Q: The target is 8-oxo-dGTP diphosphatase from Micrococcales, with this sequence: MPATIHVVAAVITRGDGILACRRNADREAGGLWEFPGGKAEAGESSAEALVREICEELGVGIHVGGLLHRGTTEVNGRLVDLECRWATLVDAAPVSSTDHDGIRWFRRDELRDVDWPEPDQPTVELLIEGAQPPVG

The starting minibinder is: SEEERARELYKITGGAGRFYLFAVKAAKRRGIKIDADELFEFFLAIVKNENAEEKKESLLKKISEQKVSSKSKRRVQNFIRYAYRRLRQ

This is the structural model for those sequences.
Amino acid sequence: MPATIHVVAAVITRGDGILACRRNADREAGGLWEFPGGKAEAGESSAEALVREICEELGVGIHVGGLLHRGTTEVNGRLVDLECRWATLVDAAPVSSTDHDGIRWFRRDELRDVDWPEPDQPTVELLIEGAQPPVG
Amino acid sequence: SEEERARELYKITGGAGRFYLFAVKAAKRRGIKIDADELFEFFLAIVKNENAEEKKESLLKKISEQKVSSKSKRRVQNFIRYAYRRLRQ
């Protein structure tokens, strides 16, 4: 079995808004929108990896919640294990990203207005269908 | 050593020790040089409830002057800014 890359992504909510970021045009799948995150490192929990990646990428802190969706997708001959978790902002909202050329708060009915990479699509469909963070 | 510095910060708050090591690792991964004593004194000032803003600005400026990609510099600077904000709370 080829090696699987474990990627964590945060579905950051604020009211009815969901934060997503547009990949730089010069990247693989450039111009597509994605939930911000990155690779988990050895010895990190998913929450630790998300806090680190969001801090580095967006300059803000998040409170990481429960699992939204986790699935494996083949991308360019590699297996990507994408784990999407709910999150909320600890303090300031992001205004820029080191890795993206667009940041936008989407209502659920706007998620179909843009294109998403294959790994992110199941999470997008769940959101469109009305998925909500677990309550206590 | 970096572990010793982190242990000293852990004695005051566990968050400071963790953030210190993360900053060291984030800079190293990207070839960014940070004076270890300056970084330690920055975190120490925050956790001792002393004014660390000048130390923050000095670190950010020295990072901005290095010959590495703008993306790499911003990621490390973002972490330093976040640590400053978070640990002061």

Where is the site?

A: It covers the target helix around Glu48 to Glu56 and nearby loops, including those bearing Asp91 and Asp99. Every structure and outcome here is computed, and none is measured. The starting binder has no reliable placement on the target.

Q: What do the binder replacements Arg74Glu, Tyr82Arg and Arg85Asn do?

A: The mutant ranks lower, so the starting design stays. All three lie in helix 5, but neither binder is placed reliably, so contacts cannot explain the drop.

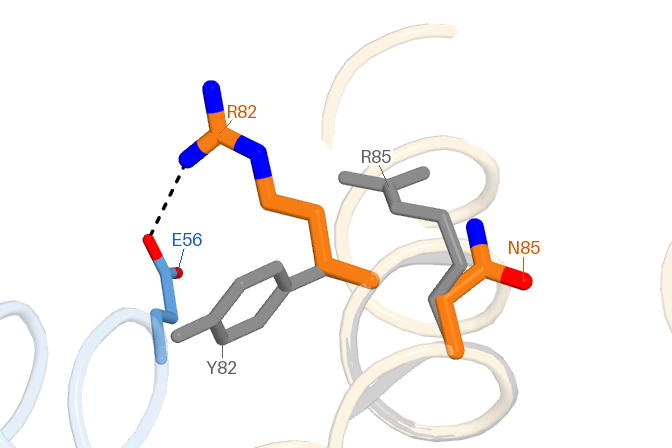
Tyr82Arg and Arg85Asn near target Glu56, with the old binder overlaid on the new pose, old side chains gray, new ones orange and target residues blue. In every panel, a dashed line is a polar contact in that particular model; the text counts only contacts that most of the models share.

Q: And Arg18Gln, Lys71Arg and Arg86Phe?

A: The rank is about the same, and the mutant is not kept. It does take up a pose, with Arg71 forming a salt bridge to target Asp99 and Phe86 against target Val90. Gln18, in helix 2, finds no stable partner.

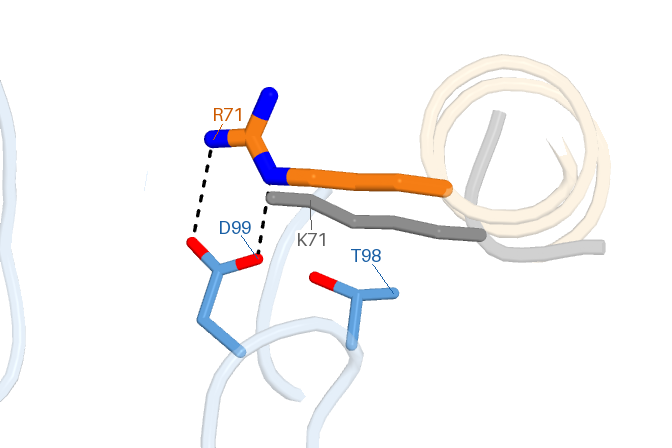
Lys71Arg beside target Thr98 and Asp99.

Q: What about Phe22Ala with Tyr82Val?

A: This mutant is more likely to bind, by the model, and becomes the best design so far. Val82 rests on target Cys55, Gly59 and Val60, a patch suited to a compact hydrophobic group, while Ala22 makes no lasting contact. Removing two aromatic rings may let helices 2 and 5 approach the target, though neither replacement can be credited alone.

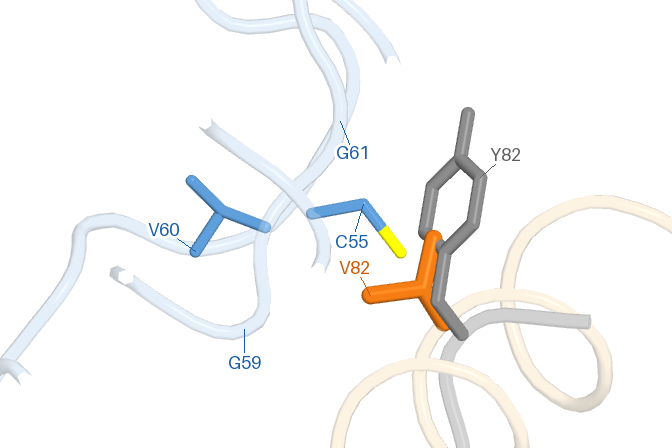
Tyr82Val with target Cys55, Gly59, Val60 and Gly61.

Q: How does Phe79Asn fare?

A: Predicted affinity increases, and the replacement is kept. Phe79, in helix 5, lies against target Cys55, whereas asparagine only grazes that residue and Glu56. Binder Arg86 gains contact with target Asp91, so losing the ring may help the helix settle.

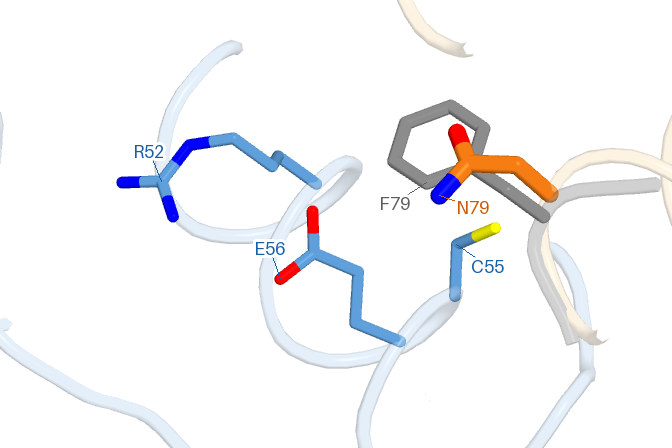
Phe79Asn near target Arg52, Cys55 and Glu56.

Q: And Ala26Gly?

A: Predicted affinity is essentially unchanged, so alanine stays. Either residue at this helix 2 position just brushes target Glu56, suggesting that the methyl group adds little.

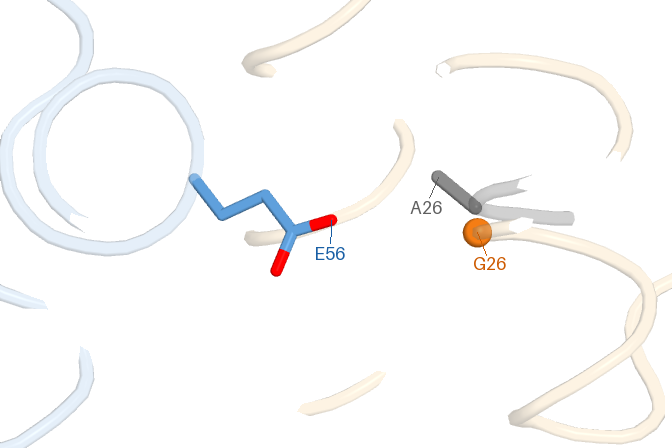
Ala26Gly beside target Glu56.

Q: What happens with Arg75Lys?

A: It is superior by the score and carries forward. Arg75 forms salt bridges with target Glu53, Glu56, Glu57 and Asp99, and hydrogen-bonds to Thr98. Lysine still lies against target Glu56 and Thr98 but bridges only to Asp99. The contacts do not explain the gain, and more salt bridges need not mean a better design.

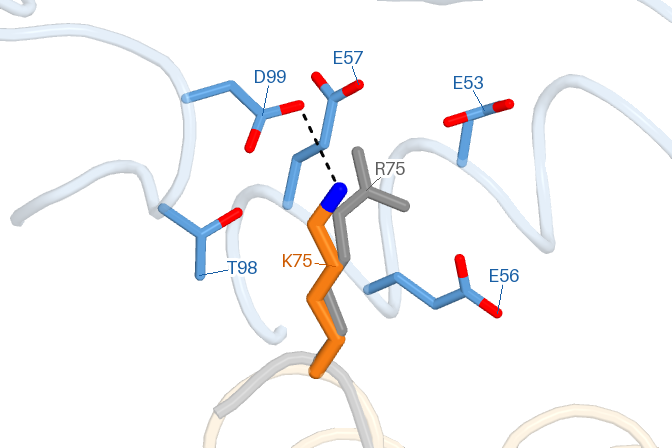
Arg75Lys among target Glu53, Glu56, Glu57, Thr98 and Asp99.

Q: What about Asn79Val?

A: It ranks lower than the best design so far and is set aside. Valine presses on target Glu56, which asparagine only skims, and binder Phe19 reaches target Cys55. However, binder Arg74 loses its hydrogen bond to target Ser96, and Arg86 leaves target Asp91, which may outweigh the new packing.

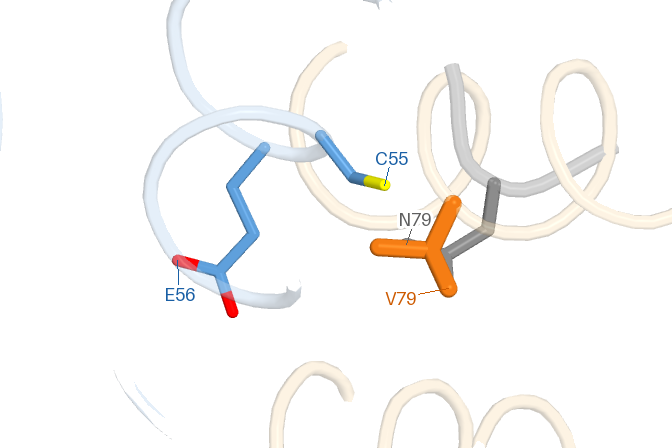
Asn79Val beside target Cys55 and Glu56.

Q: And Arg18Leu?

A: Predicted affinity decreases, so arginine stays. Neither side chain contacts the target consistently. Binder Arg86 loses its packing against target Asp91, so the effect may be indirect.

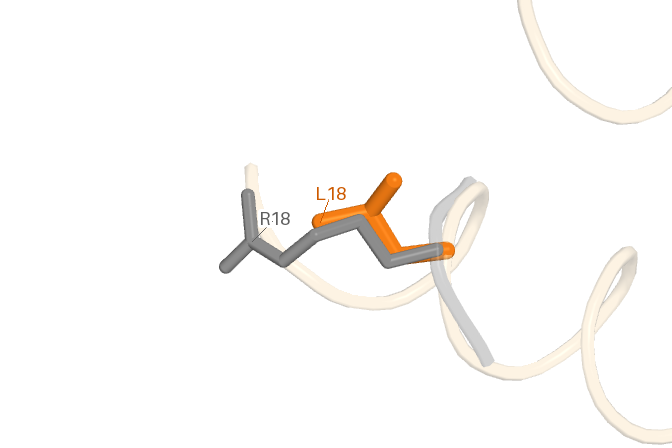
Arg18Leu, with no target residue close enough to draw.

Q: What do Glu3Arg, Phe19Leu and Arg86Val do together?

A: The mutant is inferior by the score and is dropped. Position 3, in helix 1, still has no steady partner, Leu19 grazes target Val51, and Val86 meets target Val90 and Asp91 as arginine does. Binder Lys25, Ala26 and Asn79 gain packing against target Arg52, Glu56 and Cys55 respectively, leaving the decline unexplained.

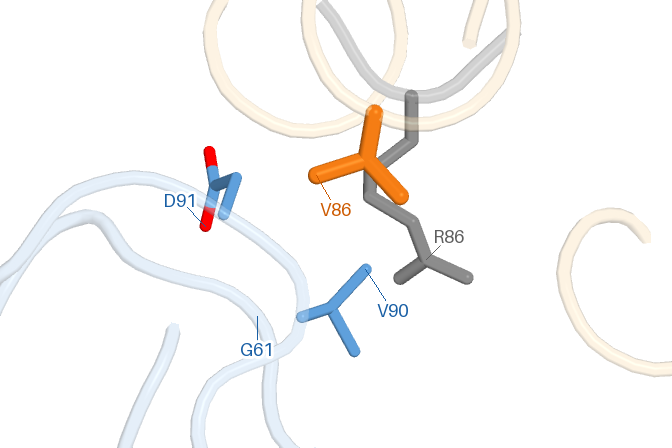
Arg86Val near target Gly61, Val90 and Asp91.

Q: How about Lys25Arg, Lys71Ser and Lys75Leu?

A: By the model, this mutant is far less likely to bind, and it is discarded. It has no dependable pose. Lys25 has no stable contact to lose, but Lys71 and Lys75 both pair with target Asp99, so removing their charges is a plausible cause.

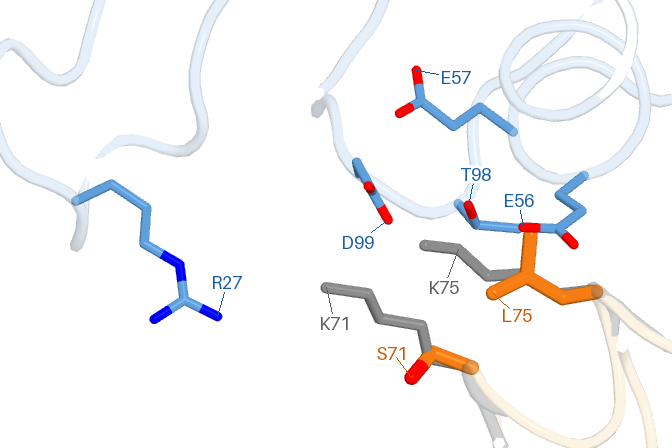
Lys75Leu and Lys71Ser overlaid on the earlier design's pose, with target Arg27, Glu56, Glu57, Thr98 and Asp99.

Q: And Arg29Gln, Lys71Arg and Arg85Lys?

A: These rank lower and are not kept. Gln29 trades salt bridges with target Glu41 and Glu56 for a hydrogen bond to Glu41, while removing a positive charge near target Arg52. Lys85 retains the hydrogen bond to the target's Gly59 backbone but loses the bridge to Asp91, which binder Arg86 also leaves. Arg71 preserves the pairing with target Asp99, so the lost bridges may matter more.

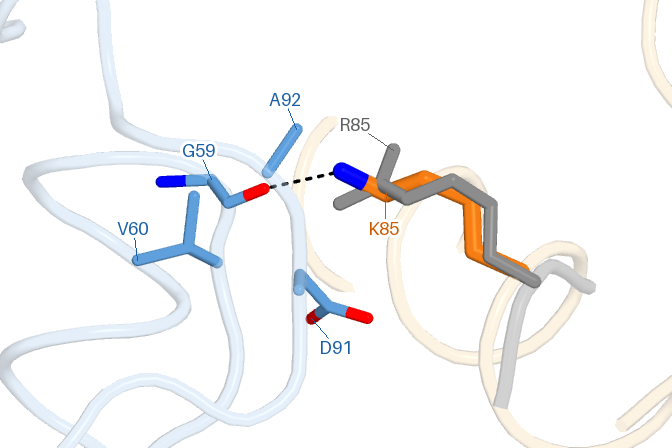
Arg85Lys with target Gly59, Val60, Asp91 and Ala92.

Q: What about Ala26Ser, Asn79Val and Arg86Val?

A: The combination ranks higher and is now the best design so far. Ser26 turns a glancing contact with target Glu56 into packing and a hydrogen bond. The valines largely preserve their predecessors' contacts. Binder Arg18 and Phe19 gain packing on target Val51, and Phe19 on Cys55 too, while Arg29 loses its bridge to target Glu56 and Arg74 its bond to target Ser96. Both valines appear in lower-ranking mutants, which hints at the serine or a joint effect.

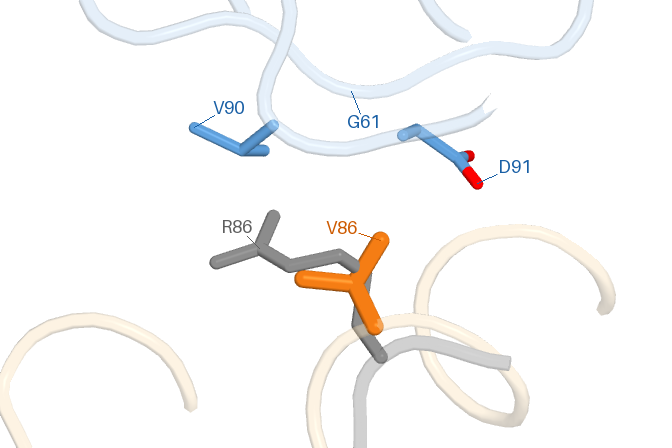
Arg86Val alongside target Gly61, Val90 and Asp91.

Q: How do Lys25Ser and Lys71Asn fare?

A: Predicted affinity decreases, and both lysines stay. Lys25 lies against target Glu44, and Lys71 against target Thr98 while bridging to Asp99. The shorter, neutral replacements only brush these residues, probably lacking the reach and, at position 71, the charge. Binder Val86 also slips off target Asp91.

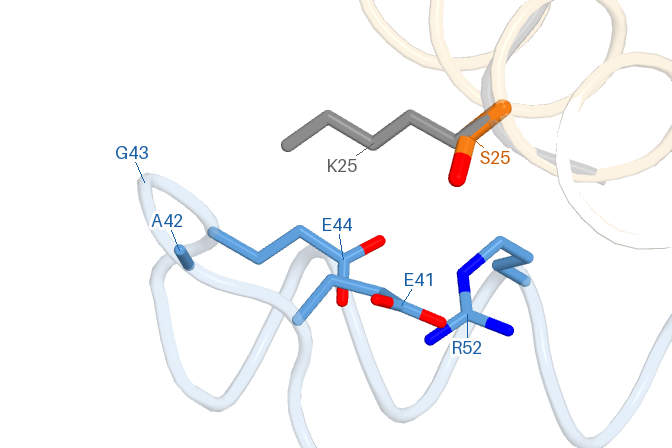
Lys25Ser near target Glu41, Ala42, Gly43, Glu44 and Arg52.

Q: And Arg30Tyr, Lys75Arg and Arg88Ala?

A: By the score this mutant is inferior, so it is left behind. Tyr30 swaps a salt bridge with target Glu56 for a hydrogen bond and packing, Arg75 adds a bridge to that glutamate, and position 88 has no steady contact either way. This fits the earlier preference for Lys75 without isolating it.

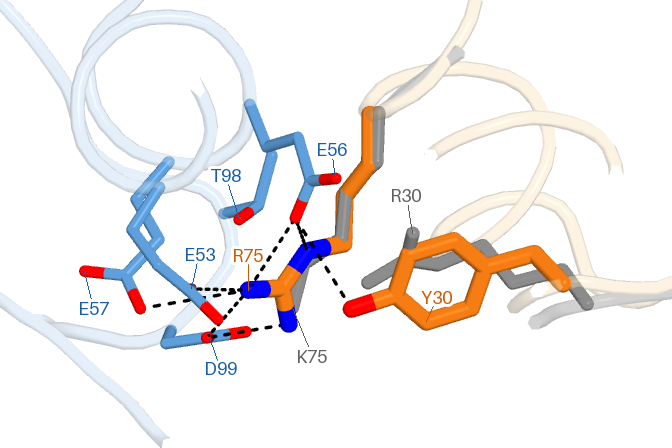
Lys75Arg and Arg30Tyr with target Glu53, Glu56, Glu57, Thr98 and Asp99.

Q: What happens with Glu3Arg, Lys25Thr and Arg30Leu?

A: Predicted affinity increases, and all three carry forward. Arg3 brings helix 1 into contact, pairing with target Glu48, which glutamate would repel, and hydrogen-bonding to the Gly43 backbone. Thr25 extends the packing from target Glu44 to Glu41 and Arg52. Leu30 gives up the bridge to target Glu56, but binder Arg29 regains one there in place of target Glu53. Binder Ser26 gains packing on target Arg52, while Arg85 loses packing on target Asp91. The broader interface may explain the gain.

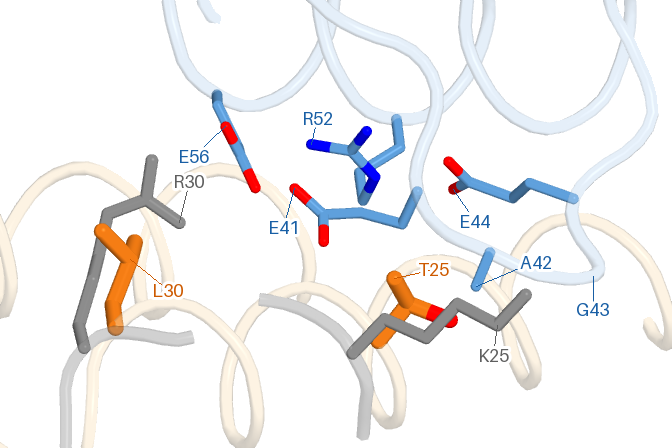
Lys25Thr and Arg30Leu with target Glu41, Ala42, Gly43, Glu44, Arg52 and Glu56.

Q: What about Ala22Ser, Lys75Glu and Arg85Gln?

A: The mutant ranks far lower and is rejected. Glu75 puts a negative charge beside target Glu56 and Asp99, probably repelling them, and Gln85 loses hold of target Gly59 and Asp91. Ser22 rests on target Arg52 as alanine does, but binder Ser26 leaves that residue and Arg3 loses its partners.

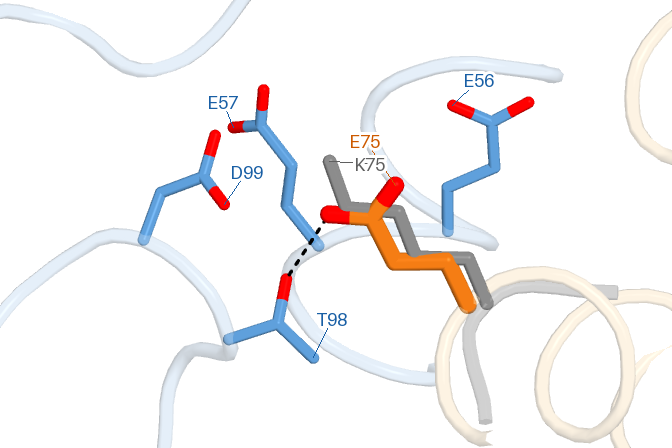
Lys75Glu among target Glu56, Glu57, Thr98 and Asp99.

Q: And Ser26Tyr?

A: Predicted affinity decreases sharply, so serine stays. Serine fits against target Arg52 and Glu56, hydrogen-bonding to the latter, whereas the mutant cannot be placed reliably. There is probably no room for a ring.

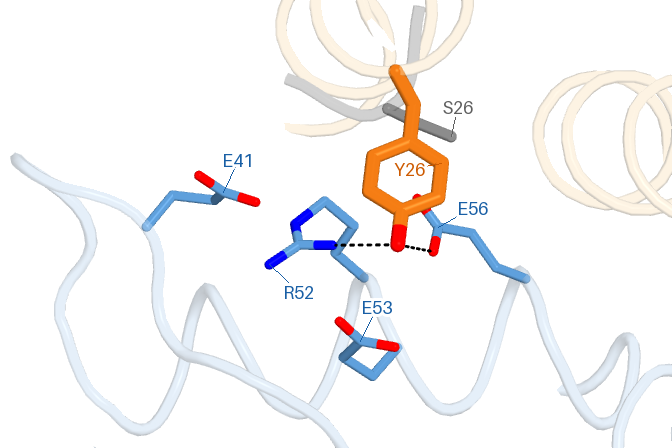
Ser26Tyr near target Glu41, Arg52, Glu53 and Glu56.

Q: How do Ala22Glu, Ser26Trp and Arg29Tyr fare?

A: Binding is much less likely, by the model, and none is kept. The pose becomes uncertain. Tryptophan may crowd position 26, Tyr29 cannot form arginine's bridges to target Glu41 and Glu56, and Glu22 adds bulk where alanine meets target Arg52. Their effects cannot be separated.

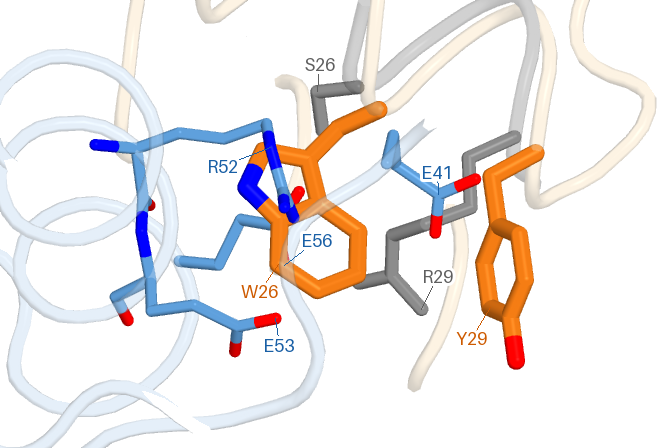
Arg29Tyr and Ser26Trp overlaid on the earlier design's pose, with target Glu41, Arg52, Glu53 and Glu56.

Q: Which design is best overall?

A: The mutant that adds Glu3Arg, Lys25Thr and Arg30Leu, which ranks far higher than the start and has a confidently predicted interface. It also carries Ala22, Ser26, Lys75, Val79, Val82 and Val86. Its sequence is: SERERARELYKITGGAGRFYLAAVTSAKRLGIKIDADELFEFFLAIVKNENAEEKKESLLKKISEQKVSSKSKRKVQNVIRVAYRVLRQ

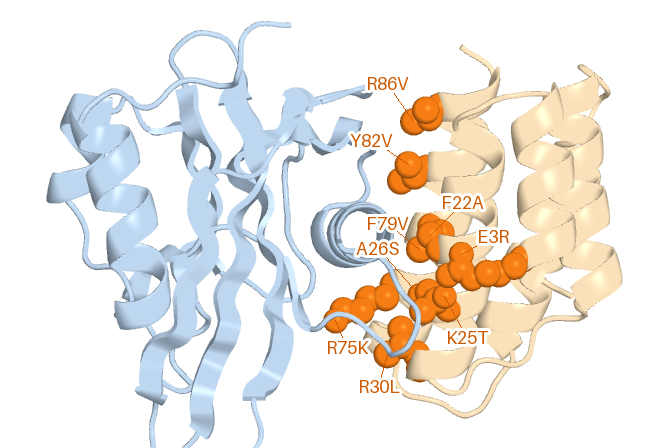
The final complex, with the target pale blue, the binder pale orange and side chains that differ from the start as orange spheres.

Q: What does this target want from a binder?

A: The predictions favor positive charges around a compact center. Binder Lys71 and Lys75 pair with target Asp99, Arg85 with target Asp91, Arg29 with target Glu41 and Glu56, and Arg3 with target Glu48. At position 75, lysine is preferred to arginine.

In the center, the binder's hydrophobic Phe19, Val79 and Val82 cover the patch around target Cys55, and Asn78 hydrogen-bonds to the target's Glu56 backbone. Small residues on helix 2, namely Ala22, Thr25 and Ser26, fit against target Arg52.

The predictions disfavor aromatic rings at binder positions 26 and 79. Judging from combined replacements, they also disfavor an acid at 75 and the loss of positive charge at 29, 71, 75 or 85.